# Editing a minibinder against a phage-related protein

The target is a phage-related protein from Desulfitobacterium hafniense.

Target sequence: MFQIEFYNDAQGNSPIEDFLDKLDKKAATSKANRVRLKKIYEYLDILEKLGPIGEPYTKHLDGKIWELRPYSDRILFAGLIDGKFILLHHFVKKTNKTPRREIEKALTNLEDYIQRAKE

Starting binder, the first baseline: EEEEEERRRRARRYRRIALRVLLSLMDDGDDDAAYAAVYDASSRRGGGEESFLSLLSFVLRLAEEARRR

Computed backbone of the complex, before any changes:
């Protein structure tokens, strides 16, 4: 089994945790958001148990960056040497192709993670 | 203040874990009330370990009741 880690910035804020906390609240009063949340967790379970097994669940994008593809939600993540995946950035799909700006945000967060891990 | 913010972060994390466990135990969309009840219960709890264990116990009870139906 692989470990899944959420990226945190220097202030301890996690974009993925913030997103999930907001979705938790919406899901309490919206079946559509509850369905959305359940699919996200199903795909995270697949990633944790099987790794990035490919479409429709995951897709490799650029260098170290992969995306998890639950419905229209996208979670960008990277593999680490020790069987860990780090979740870096979330967005909602609007086109078939992942915009470069989303990939660059994930790369920025990955670089921050790597830099602070060395310290 | 910083200890209070950390406690609130832990409470949100515990809520997130409890809701994830509930979703894994329930059939898709069959018991909307159970999810709302766990969310509401988590909002009344802090970030302590005893609060988390109490929340998980509540989740397991609700999931068992839903399966009996």
């Amino acid at each position: 089994m692989f470990q899944i880690e959420f990226y945190n910035d220097a202030q301890g804020n996690s974009p993925i945790e913030d997103f999930l906390d907001k979705l938790d609240k919406k899901a309490a009063t919206s079946k559509a958001n509850r369905v959305r949340l359940k699919k996200i967790y199903e795909y995270l379970d697949i990633l944790e148990k099987l790794g990035p097994i490919g479409e429709p669940y995951t897709k490799h994008l650029d260098g170290k960056i992969w995306e998890l593809r639950p419905y229209s939600d996208r979670i960008l993540f990277a593999g680490l040497i020790d069987g860990k995946f780090i979740l870096l950035h979330h967005f909602v799909k609007k086109t078939n192709k992942t915009p470069r700006r989303e990939i660059e945000k994930a790369l920025t967060n990955l670089e921050d993670y790597i830099q602070r891990a060395k310290e | 203040e910083e200890e209070e913010e950390e406690r609130r972060r832990r409470a949100r994390r515990y809520r997130r874990i409890a809701l994830r466990v509930l979703l894994s135990l329930m059939d898709d969309g069959d018991d909307d009330a159970a999810y709302a009840a766990v969310y509401d219960a988590s909002s009344r709890r802090g970030g302590g370990e005893e609060s988390f264990l109490s929340l998980l116990s509540f989740v397991l009870r609700l999931a068992e009741e839903a399966r009996r139906r």

All structures and binding outcomes here are predictions from modelled complexes, not measurements.

## R20Y+L23M+Y39M

Problem: What happens when R20Y+L23M+Y39M alters the binder's first and second helices together?

Solution: Predicted affinity decreases sharply. In the baseline, binder Arg20 forms a salt bridge with target Asp45, Leu23 lies against target Arg34, Leu37 and Tyr41, and Tyr39 covers target Asp24, Lys25 and Ala28. The variant cannot be placed reliably, and no single edit can be blamed.

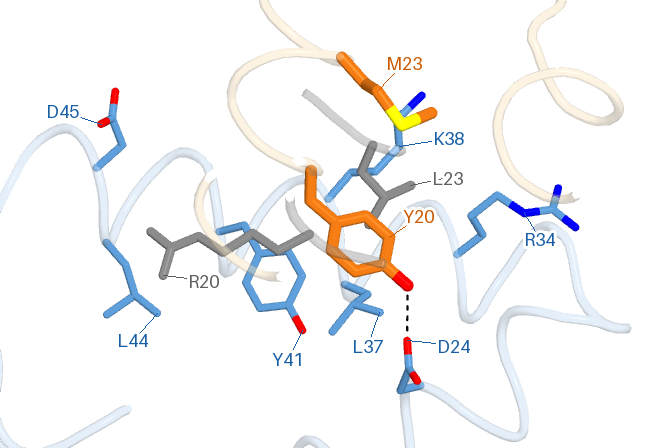
R20Y and L23M near target Leu37, Tyr41 and Asp45, with old side chains gray, new ones orange and target residues blue. These views use one predicted model apiece and draw its polar contacts as dashes; the text counts only contacts that most of the models share.

## D32Q

Problem: D32Q removes a negative charge from the binder's second helix. Does that help or hurt?

Solution: It is predicted to be helpful, and the variant becomes the baseline. Binder Asp32 has a salt bridge to target Arg34, whereas Gln32 hydrogen-bonds to that arginine and also touches target Thr29. Binder Gly29 gains a backbone hydrogen bond to target Arg34, while binder Leu23 loses touch with it. The longer, neutral side chain may allow a better local fit.

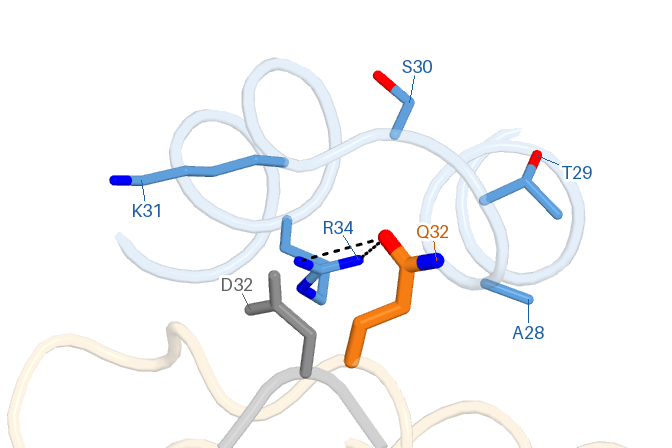
D32Q beside target Thr29 and Arg34.

## R20L

Problem: Can a hydrophobic side chain replace arginine in the binder's first helix, as in R20L?

Solution: The variant comes out far behind in the prediction. Leucine still rests on target Tyr41 but cannot form the salt bridge to Asp45. Binder Arg16 gains contact with target Tyr41, while binder Leu23 loses its packing on target Leu37 and its backbone hydrogen bond to Lys38. The missing charge pair is a likely cause.

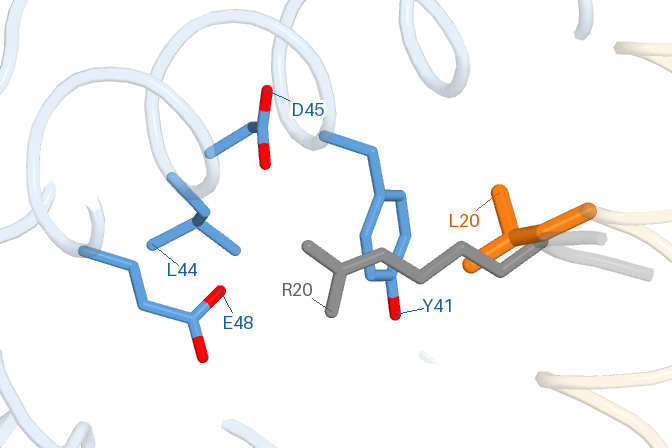
R20L with target Tyr41, Leu44, Asp45 and Glu48.

## D30Q

Problem: D30Q swaps an acid for an amide in the loop after the binder's first helix. What follows?

Solution: Predicted binding is essentially unchanged, and the edit is not kept. Binder Asp30 pairs with target Lys31, whereas Gln30 finds no lasting partner. This salt bridge seems to be worth little, perhaps because water competes for both charges.

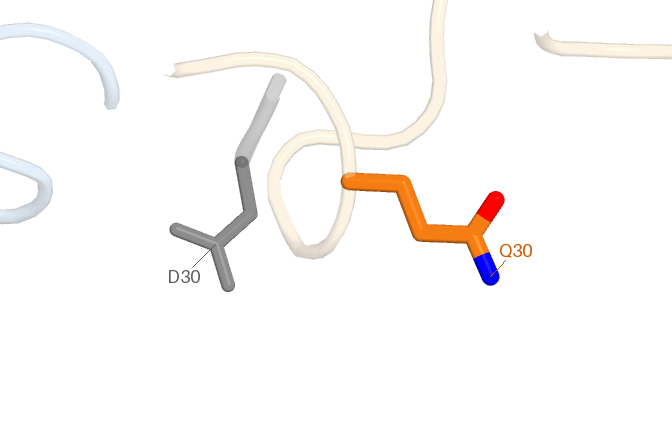
D30Q, with the old binder laid onto the new pose and no target residue near enough to draw.

## D30K+Q32W+Y35L

Problem: How does D30K+Q32W+Y35L fare, reversing a loop charge and reshaping the second helix?

Solution: Predicted binding is greatly reduced, with no dependable bound arrangement. The edits put a positive charge where the binder pairs with target Lys31, and replace the residues that hydrogen-bond to target Arg34 and the Asp24 backbone. Any of these could contribute.

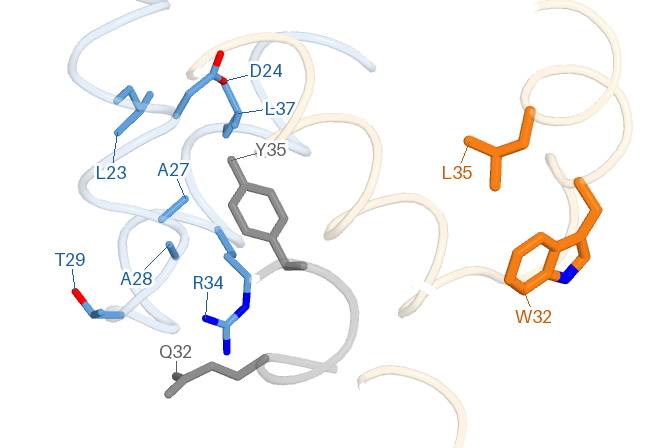
Q32W and Y35L laid onto the baseline pose, near target Asp24, Ala28 and Arg34.

## R9I+L19F+L23M

Problem: R9I+L19F+L23M puts new hydrophobic side chains along the first helix. Do they suit the target?

Solution: Together they are predicted to be very harmful. In the baseline, binder Arg9 only grazes the target, while Leu19 rests on target Asp24 and Leu23 on target Leu37 and Lys38. Reshaping the leucines may spoil that fit, but the variant yields no trustworthy complex to check.

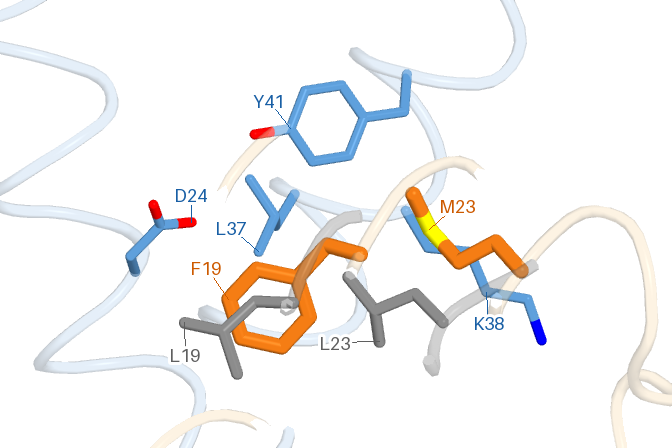
L19F and L23M with target Asp24, Leu37, Lys38 and Tyr41.

## R20L+D28W+Q32F

Problem: What if R20L+D28W+Q32F makes the first helix, loop and second helix more hydrophobic?

Solution: Predicted affinity decreases steeply, and the binder's placement becomes uncertain. The new side chains cannot reproduce the salt bridge to target Asp45 or the hydrogen bond to target Arg34. R20L is already costly alone, so this says little about the other edits.

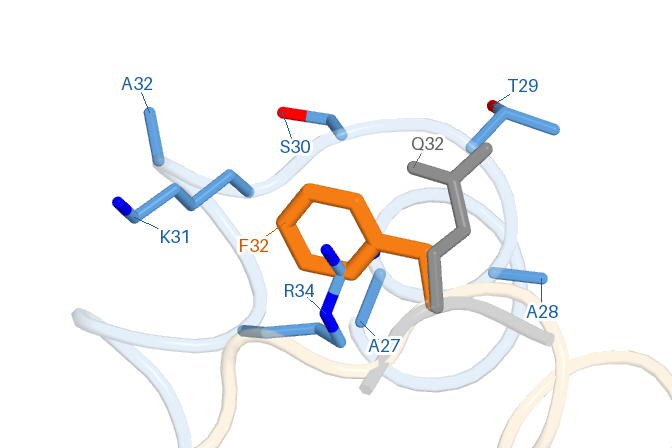
Q32F laid onto the baseline pose, near target Ala28, Thr29 and Arg34.

## Y35I

Problem: Y35I trades a ring in the second helix for a branched side chain. What is the effect?

Solution: The variant falls far behind in the prediction and has no convincing pose. Binder Tyr35 lies against target Ala27, Ala28 and Arg34 and hydrogen-bonds to the backbone of target Asp24. Isoleucine is hydrophobic too, but lacks the reach, flat face and hydroxyl that this site probably needs.

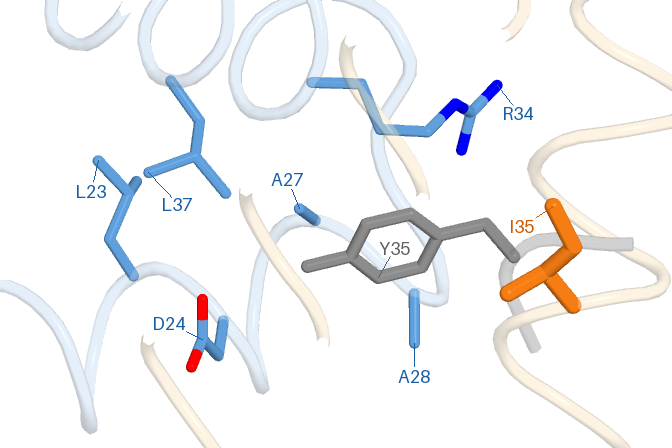
Y35I laid onto the baseline pose, among target Asp24, Ala27, Ala28 and Arg34.

## R20M

Problem: Methionine is long and flexible, like arginine. How does R20M do in the first helix?

Solution: Predicted binding is strongly reduced. Binder Met20 keeps contact with target Tyr41, and binder Arg16 and Leu23 join it there, but the salt bridge to target Asp45 disappears. As with leucine, packing apparently cannot make up for the charge.

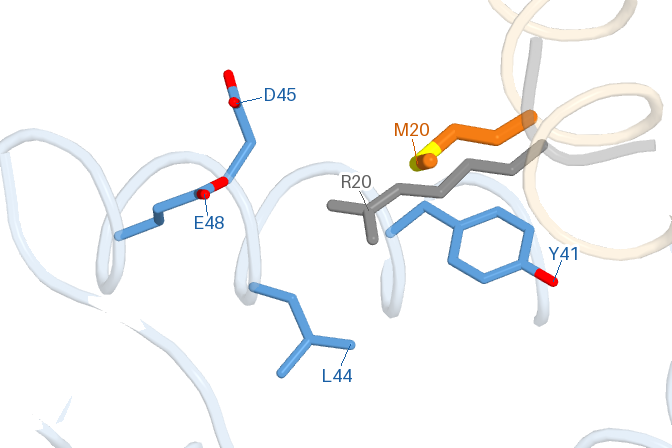
R20M beside target Tyr41 and Asp45.

## Y35W

Problem: What does a larger aromatic ring, introduced by Y35W, do in the second helix?

Solution: It is predicted to be highly harmful, leaving no reliable pose. Tryptophan may be too bulky for the space by target Ala27, Ala28 and Arg34, and it has no hydroxyl to offer the target's Asp24 backbone. Aromatic character alone seems insufficient.

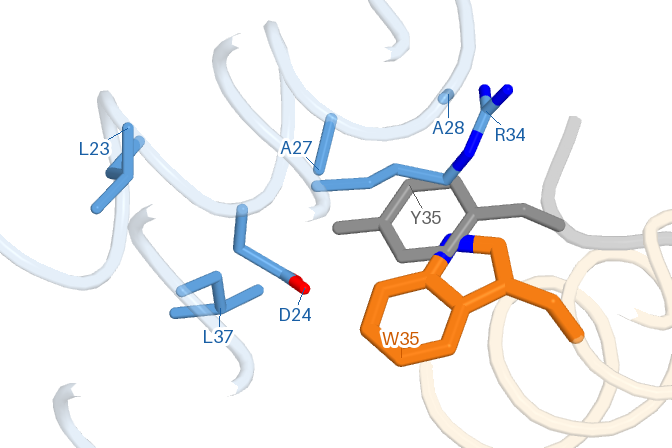
Y35W with target Asp24, Ala27, Ala28 and Arg34.

## D28R

Problem: D28R reverses a charge in the binder's loop. Does it matter?

Solution: Predicted affinity decreases greatly, and no clear complex emerges. Binder Asp28 only brushes target Lys38 in the baseline, so lost contact hardly explains the result. The pair does form a salt bridge in the starting design, which suggests that arginine here could be repelled.

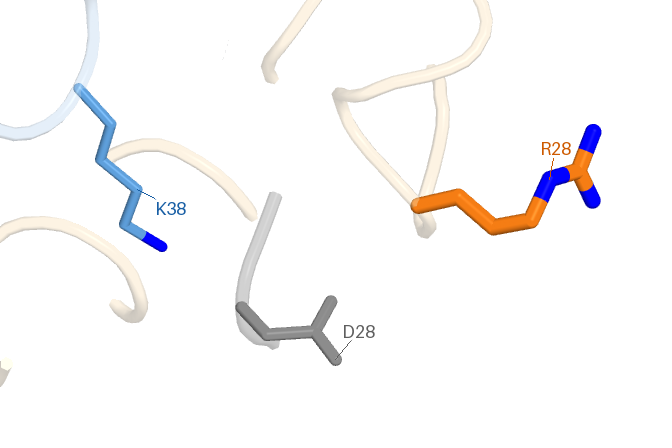
D28R laid onto the baseline pose, next to target Lys38.

## A36V

Problem: What comes of slightly enlarging a side chain in the second helix with A36V?

Solution: Predicted affinity increases, and this variant, which also carries D32Q, becomes the baseline. Binder Ala36 scarcely reaches target Ala28, whereas Val36 packs against it. The added methyl groups plausibly fill a small gap, outweighing the loss of binder Gly29's backbone hydrogen bond to target Arg34 and binder Gln32's contact with target Thr29.

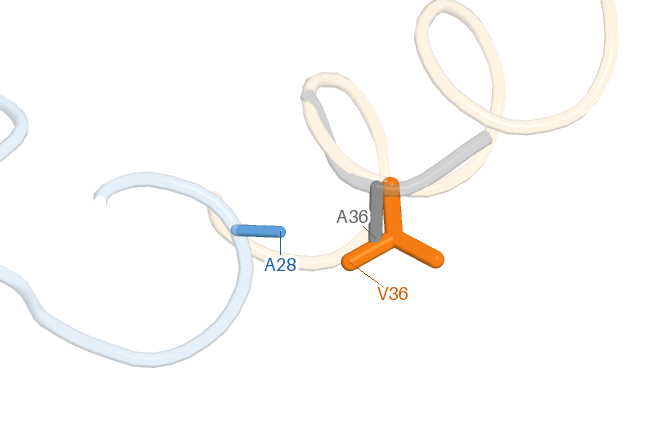
A36V next to target Ala28.

## R16H

Problem: R16H places a shorter, mostly neutral side chain in the first helix. Which way does the prediction move?

Solution: The variant comes out far behind in the prediction. Binder Arg16 forms salt bridges with target Glu17 and Asp21, while His16 hydrogen-bonds to Asp21 and Asp24. Binder Arg12 and Arg15 gain salt bridges within this acidic patch, but binder Asp30 and Gln32 lose polar links to target Arg34. The new contacts apparently cannot replace the old ones.

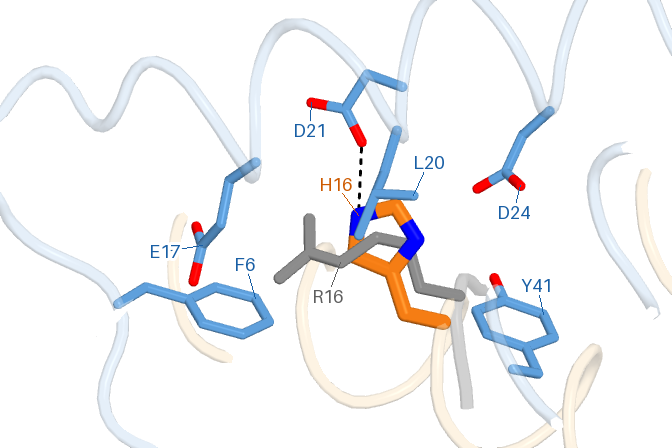
R16H with target Glu17, Leu20, Asp21 and Asp24.

## R16L+R20K+Q32N

Problem: R16L+R20K+Q32N shortens side chains on the first and second helices. What is the result?

Solution: Predicted binding is much reduced, and the pose is unresolved. Binder Leu16 cannot form salt bridges with target Glu17 and Asp21, while binder Lys20 and Asn32 may fall short of target Asp45 and Arg34. Whether lysine alone would serve at position 20 remains open.

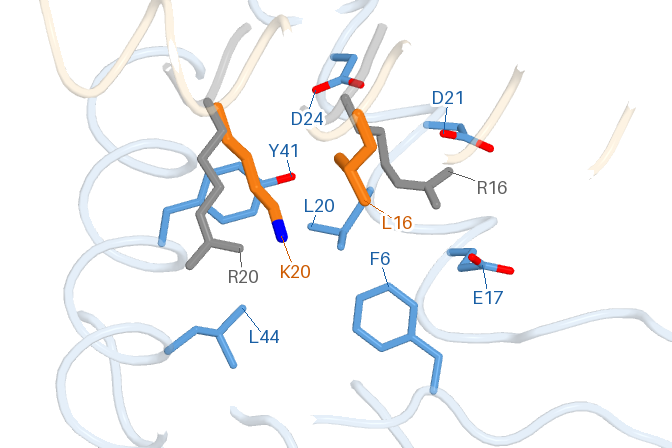
R16L and R20K laid onto the baseline pose, near target Glu17, Asp21 and Tyr41.

## R20L with Val36 present

Problem: How does the first-helix edit R20L behave now that the baseline carries Val36?

Solution: It is again predicted to be very harmful, this time without a credible pose. Packing gained at target Ala28 does not appear to compensate for removing the partner of target Asp45.

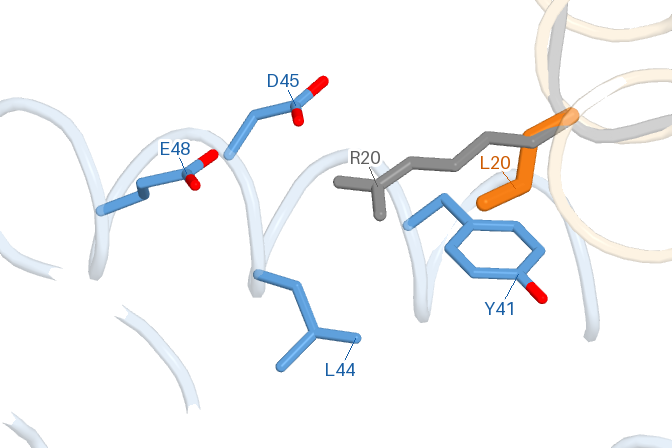
R20L laid onto the baseline pose, beside target Tyr41, Asp45 and Glu48.

## Y35Q

Problem: Y35Q puts a flexible, polar side chain in the second helix. Can it stand in for tyrosine?

Solution: Predicted affinity decreases markedly, and the binder finds no settled position. Glutamine can form hydrogen bonds but has no ring to lay against target Ala27, Ala28 and Arg34. Taken with isoleucine and tryptophan, this suggests that the site needs tyrosine's shape and hydroxyl together.

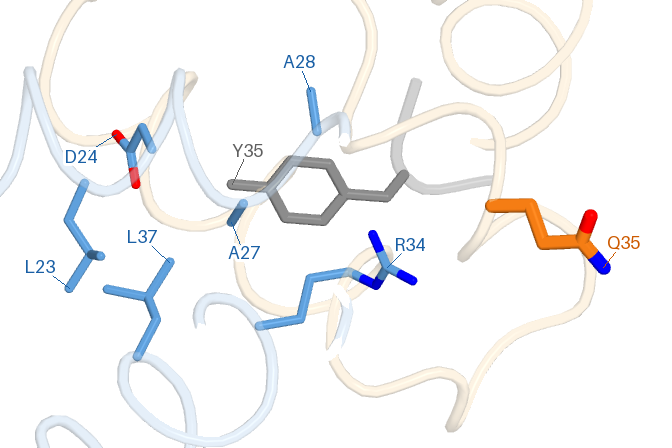
Y35Q laid onto the baseline pose, among target Asp24, Ala27, Ala28 and Arg34.

## R12A+R15K+R16F

Problem: What happens when R12A+R15K+R16F replaces a cluster of arginines in the first helix?

Solution: Predicted binding is severely reduced, with no reliable complex. In the baseline, binder Arg12 pairs with target Asp21 and Arg16 with target Glu17 and Asp21, while binder Arg15 only skims target Asp24. Removing positive charge opposite these acids is a likely cause, though the edits' shares cannot be separated.

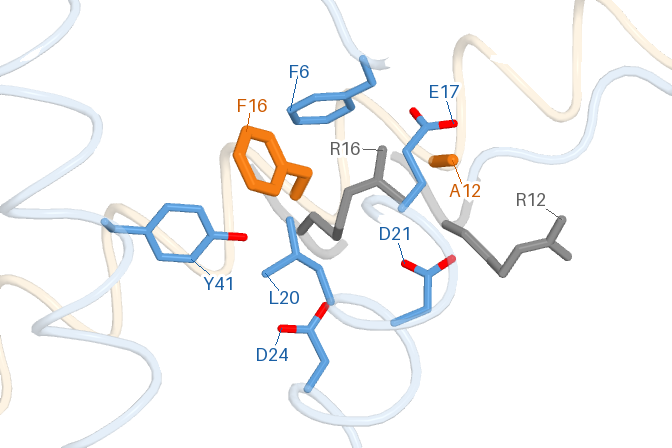
R12A and R16F laid onto the baseline pose, near target Glu17, Leu20 and Asp21.

## R8E+G29L+A66R

Problem: R8E+G29L+A66R alters charges on the first and third helices and gives a loop position a side chain. How does it fare?

Solution: Predicted binding is improved, and the variant becomes the baseline. Binder Gly29 has no lasting target contact, but Leu29 nestles against target Lys31, Val35 and Lys38 and makes a backbone hydrogen bond with Arg34. Valine and the hydrocarbon stems of lysines can offer leucine a nonpolar surface.

Elsewhere, binder Arg20 gains a salt bridge to target Glu48, and binder Asp30 switches from target Arg34 to Lys31. Binder Gln32 gains contact with target Ala28 but loses its hydrogen bond to Arg34. Binder positions 8 and 66 have no steady target contact before or after, so G29L is the most visible explanation, but no variant tests it alone.

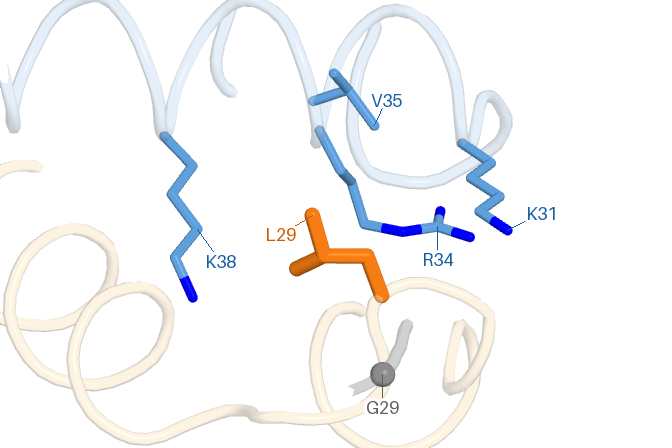
G29L with target Lys31, Arg34, Val35 and Lys38, the old binder laid onto the new pose.

## The resulting design and what the target wants

The best design carries R8E+G29L+D32Q+A36V+A66R and comes out far ahead of the start in the prediction, with a confidently modelled interface.

Final sequence: EEEEEERERRARRYRRIALRVLLSLMDDLDDQAAYVAVYDASSRRGGGEESFLSLLSFVLRLAEERRRR

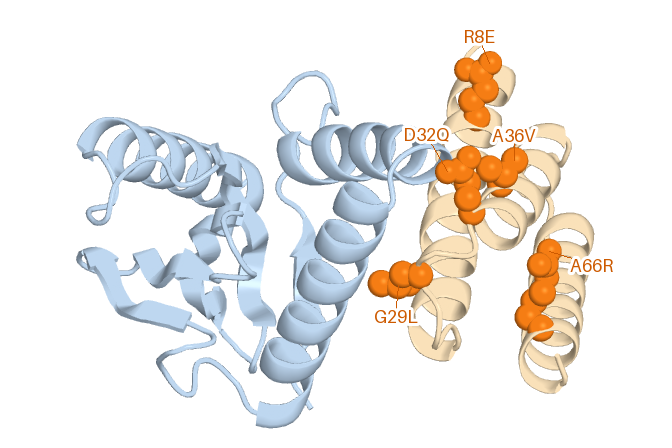
The whole final complex, with the target pale blue, the binder pale orange and side chains that differ from the start as orange spheres.

On the binder's first helix, the predictions favor long, positive side chains facing the target's acids: Arg16 against target Glu17 and Asp21, and Arg20 across target Tyr41 to Asp45 and Glu48. On the second helix they favor Tyr35, whose ring and hydrogen bond to the target's Asp24 backbone no tested substitute replaces. Binder Arg12, Leu19, Leu23 and Tyr39 also line the interface, though none is tested alone.

Around this core, the predictions favor modest additions: neutral glutamine at binder position 32, valine at 36 against target Ala28 and, with less certain credit, leucine at 29 against target Val35. The charge at binder position 30 appears dispensable where tested. They disfavor stripping the charge from binder positions 16 or 20, replacing Tyr35, and putting arginine at position 28 beside target Lys38.